Researcher: The target is a bacterial PepSY domain-containing protein: MRTRAEVEELIQRLFQEIGYDAAELVQIKPKDGTWENALSYEITQKDGKRAKIYRRDLDDANEQGMKDALRGFK

The starting antibody Fv, with heavy (H:) and light (L:) chains each numbered sequentially and unprefixed residues belonging to the target, is: VH: EVQLVESGAEVKKPGSSVKVSCKASGGTSGRYDTTWVRQAPGQGLEWVGGFIALLDTINYAQKFQGRVTITADESTSTAYMELTSLTSEDTAVYYCARGDYDDYGRFDPWGQGTLVTVSS VL: DIQLTQSPSSLSASVGDRVTITCQASQDIQDFLNWYQQKPGKAPNLLIYDASKLHTGVPSRFRGSGSGTDFTFTISSLQPEDIATYYCQQSQDTVLTFGQGTRLEIK

Structure prediction before any mutation:
Amino acid sequence: MRTRAEVEELIQRLFQEIGYDAAELVQIKPKDGTWENALSYEITQKDGKRAKIYRRDLDDANEQGMKDALRGFK
Amino acid sequence: EVQLVESGAEVKKPGSSVKVSCKASGGTSGRYDTTWVRQAPGQGLEWVGGFIALLDTINYAQKFQGRVTITADESTSTAYMELTSLTSEDTAVYYCARGDYDDYGRFDPWGQGTLVTVSS
Amino acid sequence: DIQLTQSPSSLSASVGDRVTITCQASQDIQDFLNWYQQKPGKAPNLLIYDASKLHTGVPSRFRGSGSGTDFTFTISSLQPEDIATYYCQQSQDTVLTFGQGTRLEIK
Repeated sequence: MRTRAEVEELIQRLFQEIGYDAAELVQIKPKDGTWENALSYEITQKDGKRAKIYRRDLDDANEQGMKDALRGFK
Repeated sequence: EVQLVESGAEVKKPGSSVKVSCKASGGTSGRYDTTWVRQAPGQGLEWVGGFIALLDTINYAQKFQGRVTITADESTSTAYMELTSLTSEDTAVYYCARGDYDDYGRFDPWGQGTLVTVSS
Repeated sequence: DIQLTQSPSSLSASVGDRVTITCQASQDIQDFLNWYQQKPGKAPNLLIYDASKLHTGVPSRFRGSGSGTDFTFTISSLQPEDIATYYCQQSQDTVLTFGQGTRLEIK
């Protein structure tokens, strides 16, 4: 199981690796549960765009699924 | 539990302005989103603009950009929407609604609506 | 702006019927879609958020489903008090948009 800090760090690192500026993230929050057991995480960018990243995609390192979720991010 | 009470109905002449108030009571501490939605007679809901608490920003629908101003007075827990250069097409019920700080776009509760009638 | 198109624009059904309303988004909005009910002469009332989650206090006969661009709102057994216009609304962007509404009448 991942802690809050581990999830936040992983999302931020993957955000940067796929070409987006992690400094543009203003919020990451779990959906439907705790940081450790949520099925998805909602992220918000400074311009107000939102996306959900699914735990399965994080756990499987599914880069394409995460890129699809982040369509429209800067 | 929060309740929103809007100001009373207004009759306005074309070319004038209107300022609608939305006062919150109960559970008003902390940050929250505010939005304004209008509905012309027999028509659907149309978003006007709102305050996004997470971003500390105000955004307006493009249709209203330049004619609408959304403000708030935290000391009275009151939000305001002012619309200028009124035409008969602005005749509508104007609703305010509130959302929690991190749940943008999820609005509960809503005010009772303010009818603004624009006629010569 | 993200356009939302509801179907049908109006419908009439009997008490006890299953009612289905659809909402189509002009682009992928994941599950950032809400459903509101507006009874005649009243403000809108939130029913469903995040496409499928029931808002507190809303009867379980109301359900939502879908993701991406195609969304469905269902009333499993229509009640007399369900006379209303129903709206979908997207919130993936700070610029909010509503569907044009679906007017539901009871025969």

Modeller: All structures and effects here are computed, and none has been measured experimentally.

Researcher: The first mutant is L:F32Q, in CDR-L1, where the phenylalanine rests against E42, R50 and A51. How does it fare?

Modeller: The predicted effect is strongly negative. The mutant cannot be placed reliably on the target, so its contacts are unknown. A flexible, polar glutamine probably cannot replace a broad ring lying across these strand residues.

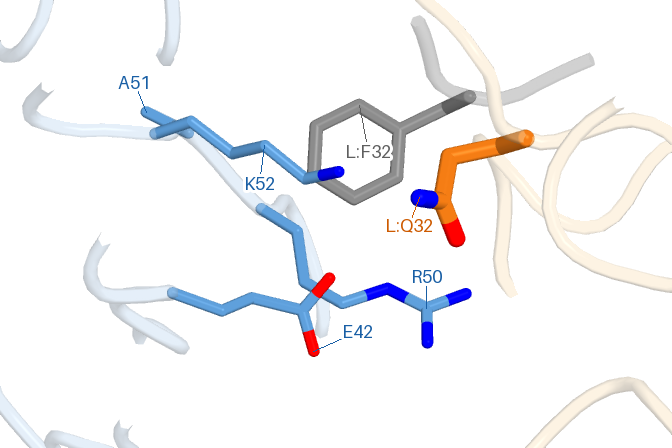
L:F32Q near E42, R50, A51 and K52, with the old side chain gray, the new one orange and the target's residues blue. Only one of the repeated predictions is pictured each time, with dashes for its possible hydrogen bonds; the discussion ignores those that don't recur across predictions.

Researcher: What about H:L55W in CDR-H2? The leucine touches V26 and K46.

Modeller: It is a much poorer predicted binder than the starting design, which remains the incumbent. Again no dependable binding mode emerges. Tryptophan is hydrophobic too, but its shape may not fit where leucine's does.

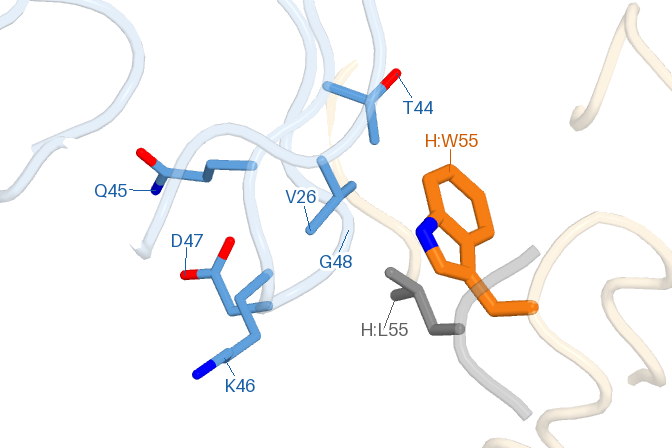
H:L55W with V26, T44 and the stretch from Q45 to G48.

Researcher: Suppose L:Q30N is paired with L:F32I. The glutamine contacts A51 and K52 and hydrogen-bonds to the K52 backbone, while the phenylalanine covers E42, R50 and A51.

Modeller: The pair is predicted to destabilize the complex, and the geometry is too uncertain to read. A shorter amide and the loss of the ring could each contribute, but their effects cannot be separated.

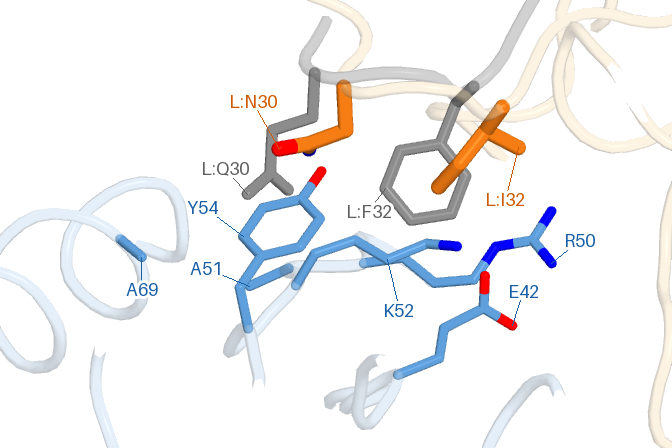
L:Q30N and L:F32I beside E42, R50, A51 and K52.

Researcher: And L:Q30N with L:K53T? That CDR-L2 lysine forms a salt bridge with D32.

Modeller: This mutant is also a poorer predicted binder. L:N30 only grazes A51, K52 and A69, L:T53 makes no lasting contact, and a salt bridge between L:D28 and R71 disappears. Asparagine seems too short to reach the K52 backbone, and threonine lacks the charge to pair with D32. Either could be responsible.

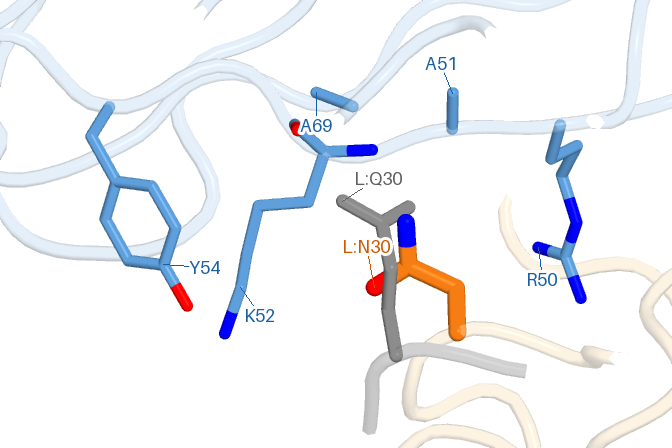
L:Q30N near A51, K52 and A69.

Researcher: In CDR-L3, L:S91 hydrogen-bonds to R50 through both backbone and side chain. What does L:S91L do?

Modeller: The predicted effect is about neutral, so the incumbent stays. Leucine keeps the backbone bond and leans on R50, L:Q92 gains contact with F73, and the L:D28 bridge to R71 is lost. The added packing may roughly repay the missing polar contacts.

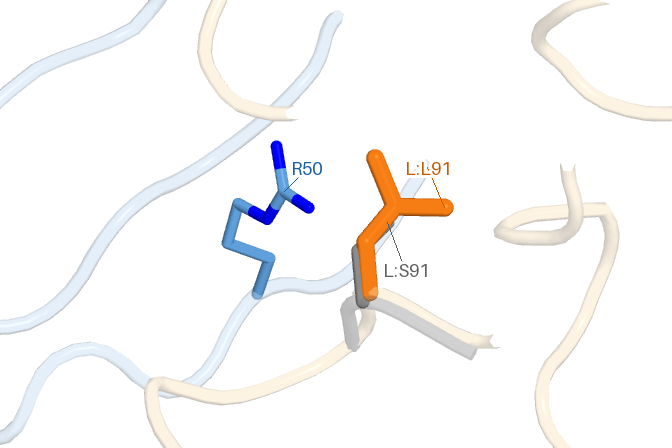
L:S91L next to R50.

Researcher: Next door, L:Q92 bonds to the R50 backbone through its own backbone and its side chain. How about L:Q92R?

Modeller: That is predicted to stabilize the complex, and it becomes the incumbent. Arginine preserves both bonds, adds one to the backbone of helical A69, and lies against F73. Elsewhere H:D102 packs against K29 and H:D103 pairs with K31, although L:D28 loses R71. The likely advantage is a long side chain with several hydrogen-bond donors, able to link a strand to the helix.

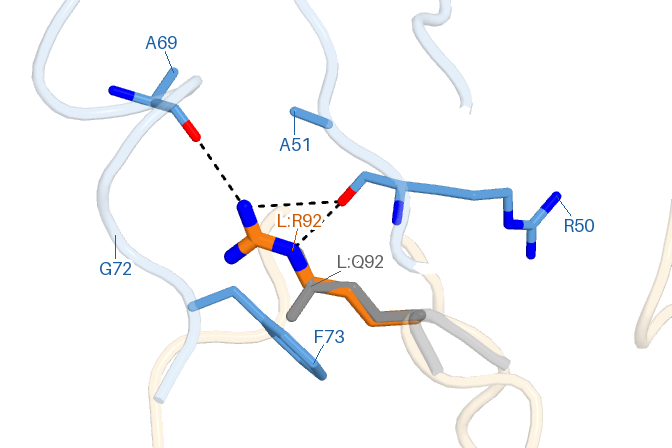
L:Q92R among R50, A69, G72 and F73.

Researcher: Now take H:D102R with L:R92K. The CDR-H3 aspartate holds K29 by a salt bridge, packing and a backbone hydrogen bond, and the arginine spans R50, A69 and F73.

Modeller: Together they have a large negative predicted effect. H:R102 still touches K29 and keeps the backbone bond, but the salt bridge is gone. L:K92 stays on R50 while letting go of A69 and F73. Putting a positive charge by K29 and giving up the link to the helix are both plausible costs.

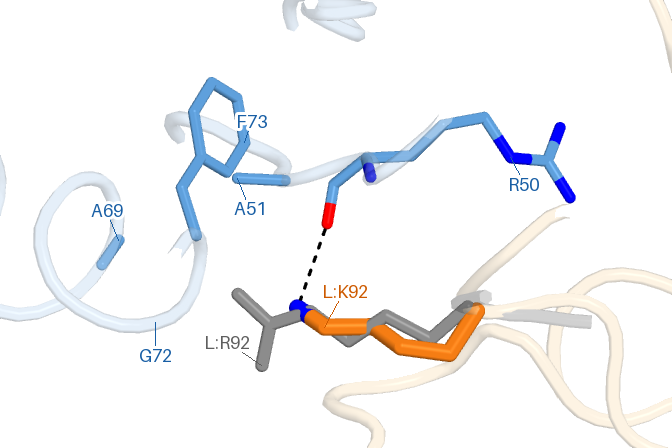
L:R92K with R50, A69, G72 and F73.

Researcher: H:Y104, also in CDR-H3, bonds to R50 through its backbone. What happens with H:Y104V?

Modeller: Predicted binding hardly changes, and the incumbent keeps its tyrosine. Valine retains the bond and packs against R50. A backbone contact needs no particular side chain, which may explain the tolerance.

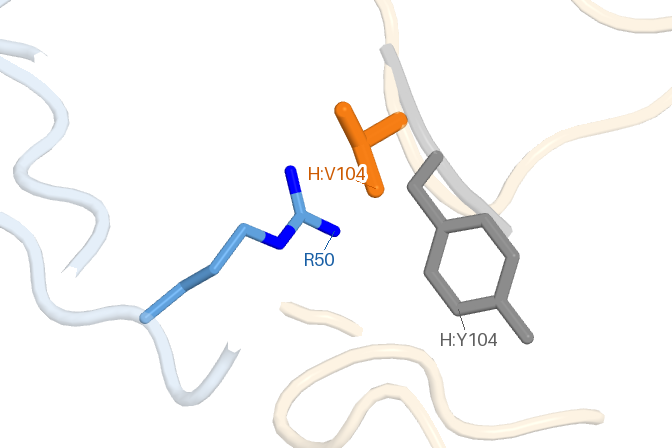
H:Y104V beside R50.

Researcher: Consider H:D102E with L:D31W. H:D102 pairs with K29, while L:D31 packs and forms a salt bridge with K52 and hydrogen-bonds to Y54.

Modeller: The mutant is a far poorer predicted binder, with no trustworthy placement on the target. Glutamate keeps the charge but lengthens the side chain, and tryptophan replaces a charge with bulk. Which matters more is unresolved.

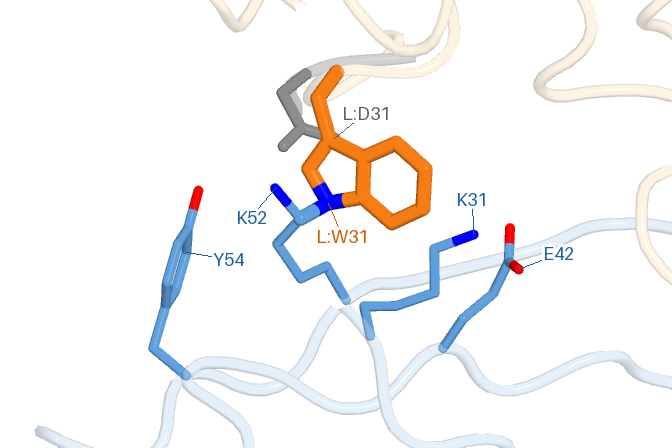
L:D31W near K31, E42, K52 and Y54.

Researcher: What if H:D102L is combined with L:F32V? That replaces the partner of K29 and the ring that now covers E42, R50, A51 and K52.

Modeller: The combination is predicted to destabilize the complex severely, and its contacts cannot be assigned with confidence. Leucine cannot form a salt bridge, and valine offers much less surface than phenylalanine, so both are suspects.

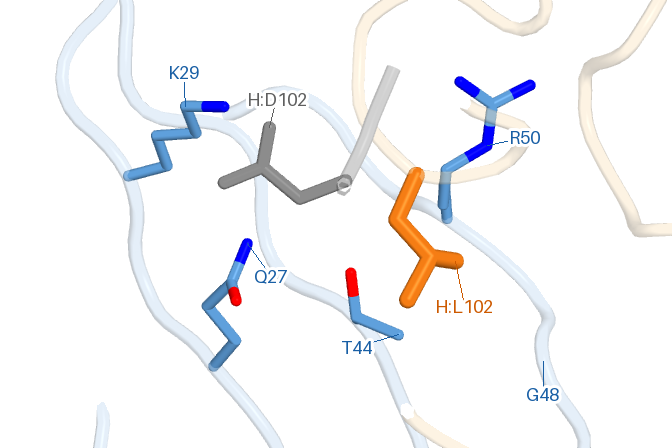
H:D102L with Q27, K29, T44 and R50.

Researcher: And H:D102F alone, at that same contact with K29?

Modeller: The predicted effect is again strongly negative. Only the backbone bond to K29 survives, with the salt bridge and packing gone. This substitution isolates the position and suggests that a short acidic side chain suits the lysine's surroundings much better than a large nonpolar ring.

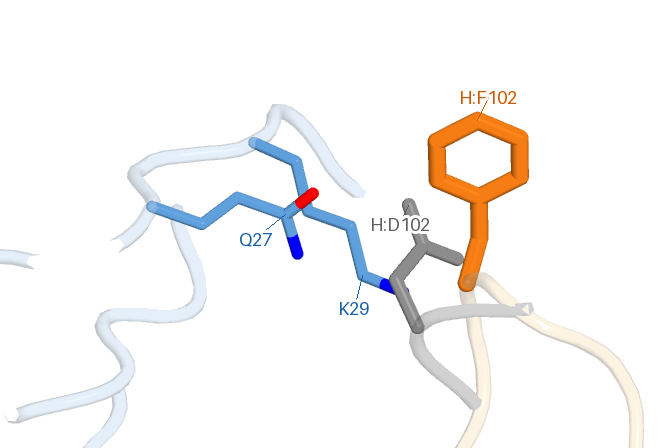
H:D102F near Q27 and K29.

Researcher: How does H:Y104D do with L:D31W? The tyrosine has its backbone bond to R50, and the aspartate engages K52 and Y54.

Modeller: It is a much poorer predicted binder, despite several new contacts. H:D104 forms salt bridges with K31 and K52 but leaves R50 and approaches the like-charged E42. L:W31 packs against K52 and Y54 and still bonds to Y54, without the salt bridge. H:Y101 takes up contacts with G48 and R50, which suggests that CDR-H3 rearranges. That shift, repulsion from E42 or the lost L:D31 charge could outweigh the gains.

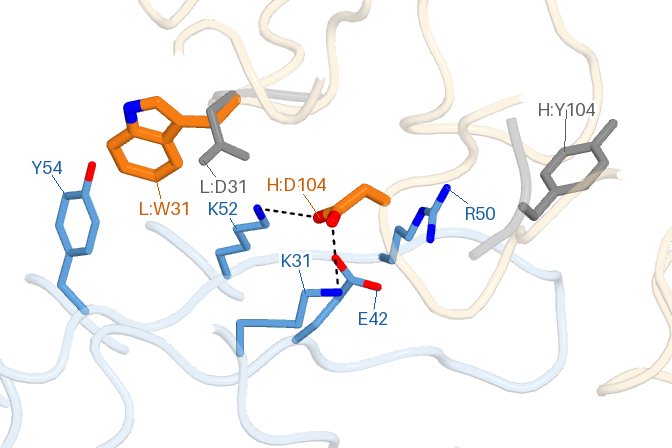
L:D31W and H:Y104D among K31, E42, R50, K52 and Y54.

Researcher: Back in CDR-L3, L:T94 touches only G48. What does L:T94N give?

Modeller: A better predicted binder, which takes over as the incumbent and carries L:Q92R with it. Asparagine hydrogen-bonds to the D47 backbone and contacts D47, G48 and K49, while H:L55 regains K46. The amide probably reaches polar groups in this turn that threonine cannot.

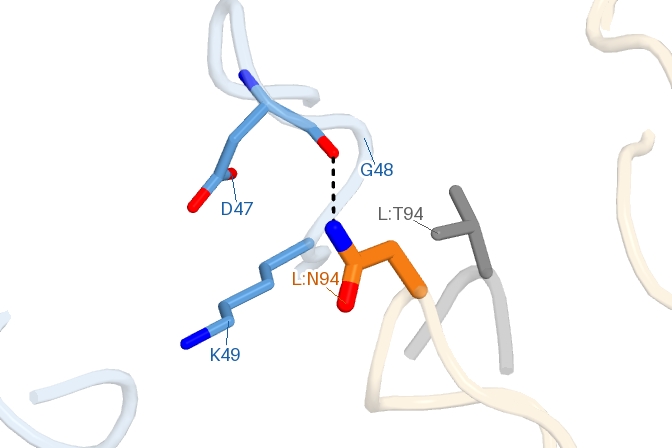
L:T94N against D47, G48 and K49.

Researcher: The next mutant has H:L54F and H:Y101E. The CDR-H2 leucine sits on V26, Q27 and T44, and the CDR-H3 tyrosine has no consistent contact.

Modeller: The predicted effect is positive, so both join the incumbent. H:F54 touches only Q27, and H:E101 still makes no stable contact. H:L55 moves from K46 to T44, H:T57 meets D47, and H:N59 bonds to the D47 backbone. Meanwhile H:D102 loses its packing and salt bridge with K29, so that bridge is not indispensable. CDR-H2 may settle more favorably, or the added negative charge may suit this basic face, but neither substitution can be credited alone.

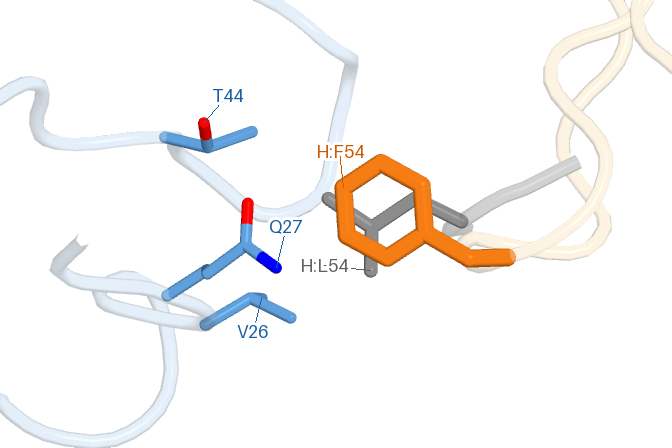
H:L54F with V26, Q27 and T44.

Researcher: What of L:D31P with L:S91E? L:D31 packs and pairs with K52, and L:S91 makes its two hydrogen bonds to R50.

Modeller: They are predicted to destabilize the complex. L:E91 keeps the backbone bond and gains a salt bridge with R50, while L:P31 touches K52 without any charge pairing. Proline may also constrain CDR-L1, or glutamate may be costly to bury. The new bridge apparently does not cover the losses.

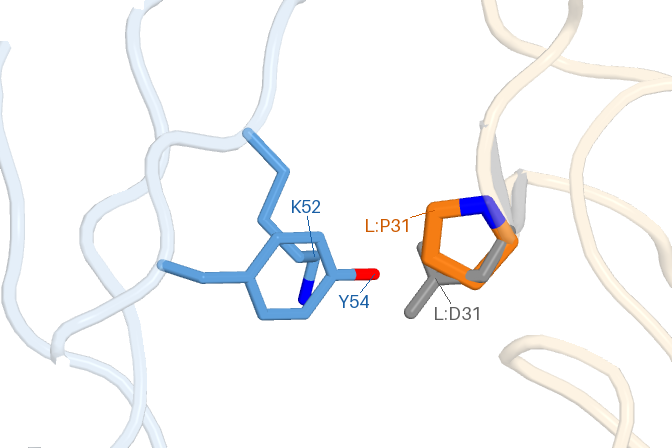
L:D31P beside K52 and Y54.

Researcher: And H:L55M with L:R92L? The leucine now contacts V26 and T44, and the arginine bonds to the R50 and A69 backbones and rests on G72.

Modeller: The predicted effect is large and negative. H:M55 shifts to G48, and H:T57 and H:N59 both lose D47. L:L92 touches F73 and keeps the backbone-to-backbone bond with R50, but its side chain cannot hydrogen-bond. H:D103 also switches its salt bridge from R50 to K31. Both CDR-H2 and CDR-L3 seem to lose anchoring, so the blame may be shared.

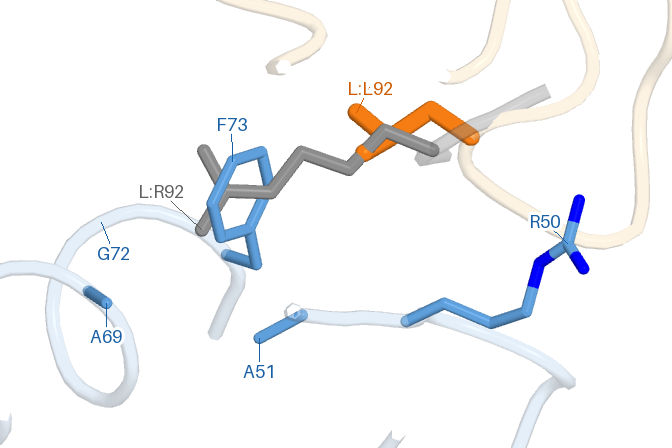
L:R92L near R50, A69, G72 and F73.

Researcher: How about L:Q27F with L:N94P? The CDR-L1 glutamine just brushes G72, while the asparagine bonds to D47 and contacts D47, G48 and K49.

Modeller: Predicted stability is essentially unchanged, and the incumbent stands. L:F27 packs against G72, and H:F54 gains T44. L:P94 keeps G48 and K49 but loses D47, as do H:T57 and H:N59, and H:L55 leaves V26. New packing may offset the lost contacts.

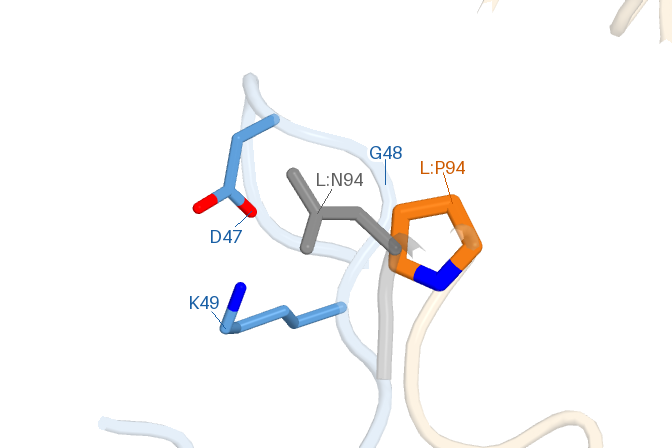
L:N94P with D47, G48 and K49.

Researcher: Which design is best overall?

Modeller: The one carrying H:L54F, H:Y101E, L:Q92R and L:T94N. It is a far better predicted binder than the starting design, and its interface is modelled with confidence: VH: EVQLVESGAEVKKPGSSVKVSCKASGGTSGRYDTTWVRQAPGQGLEWVGGFIAFLDTINYAQKFQGRVTITADESTSTAYMELTSLTSEDTAVYYCARGDEDDYGRFDPWGQGTLVTVSS VL: DIQLTQSPSSLSASVGDRVTITCQASQDIQDFLNWYQQKPGKAPNLLIYDASKLHTGVPSRFRGSGSGTDFTFTISSLQPEDIATYYCQQSRDNVLTFGQGTRLEIK

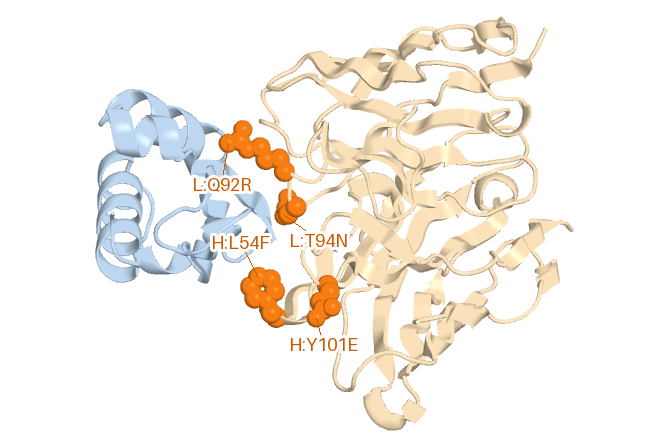
The whole final complex, with the target pale blue, the binder pale orange and the side chains that differ from the start as orange spheres.

Researcher: So what does this target want from a binder?

Modeller: The predictions favor a grip centered on the strand from G48 to K52. Around R50, they favor an aromatic ring at L:32, a backbone hydrogen bond from L:91, and arginine at L:92, which also reaches A69. K52 is held by glutamine at L:30 and aspartates at L:31 and L:50, while L:K53 pairs with D32, though these were not tested singly.

At the D47 turn, the predictions favor asparagine over threonine at L:94, with support from H:T57 and H:N59. By V26 and T44 they favor leucine at H:55, and by K29 aspartate at H:102, even though only its backbone bond persists in the final model. H:F54 and H:E101 are supported only as a pair. There is some latitude at L:91 and H:104, where leucine and valine respectively are about neutral.

The predictions argue against glutamine at L:32, tryptophan at H:55 and phenylalanine at H:102. Less directly, they argue against replacing L:D31 or L:R92, and against placing an acid close to E42. Extra salt bridges to this basic surface do not guarantee a better predicted binder when existing anchors are given up.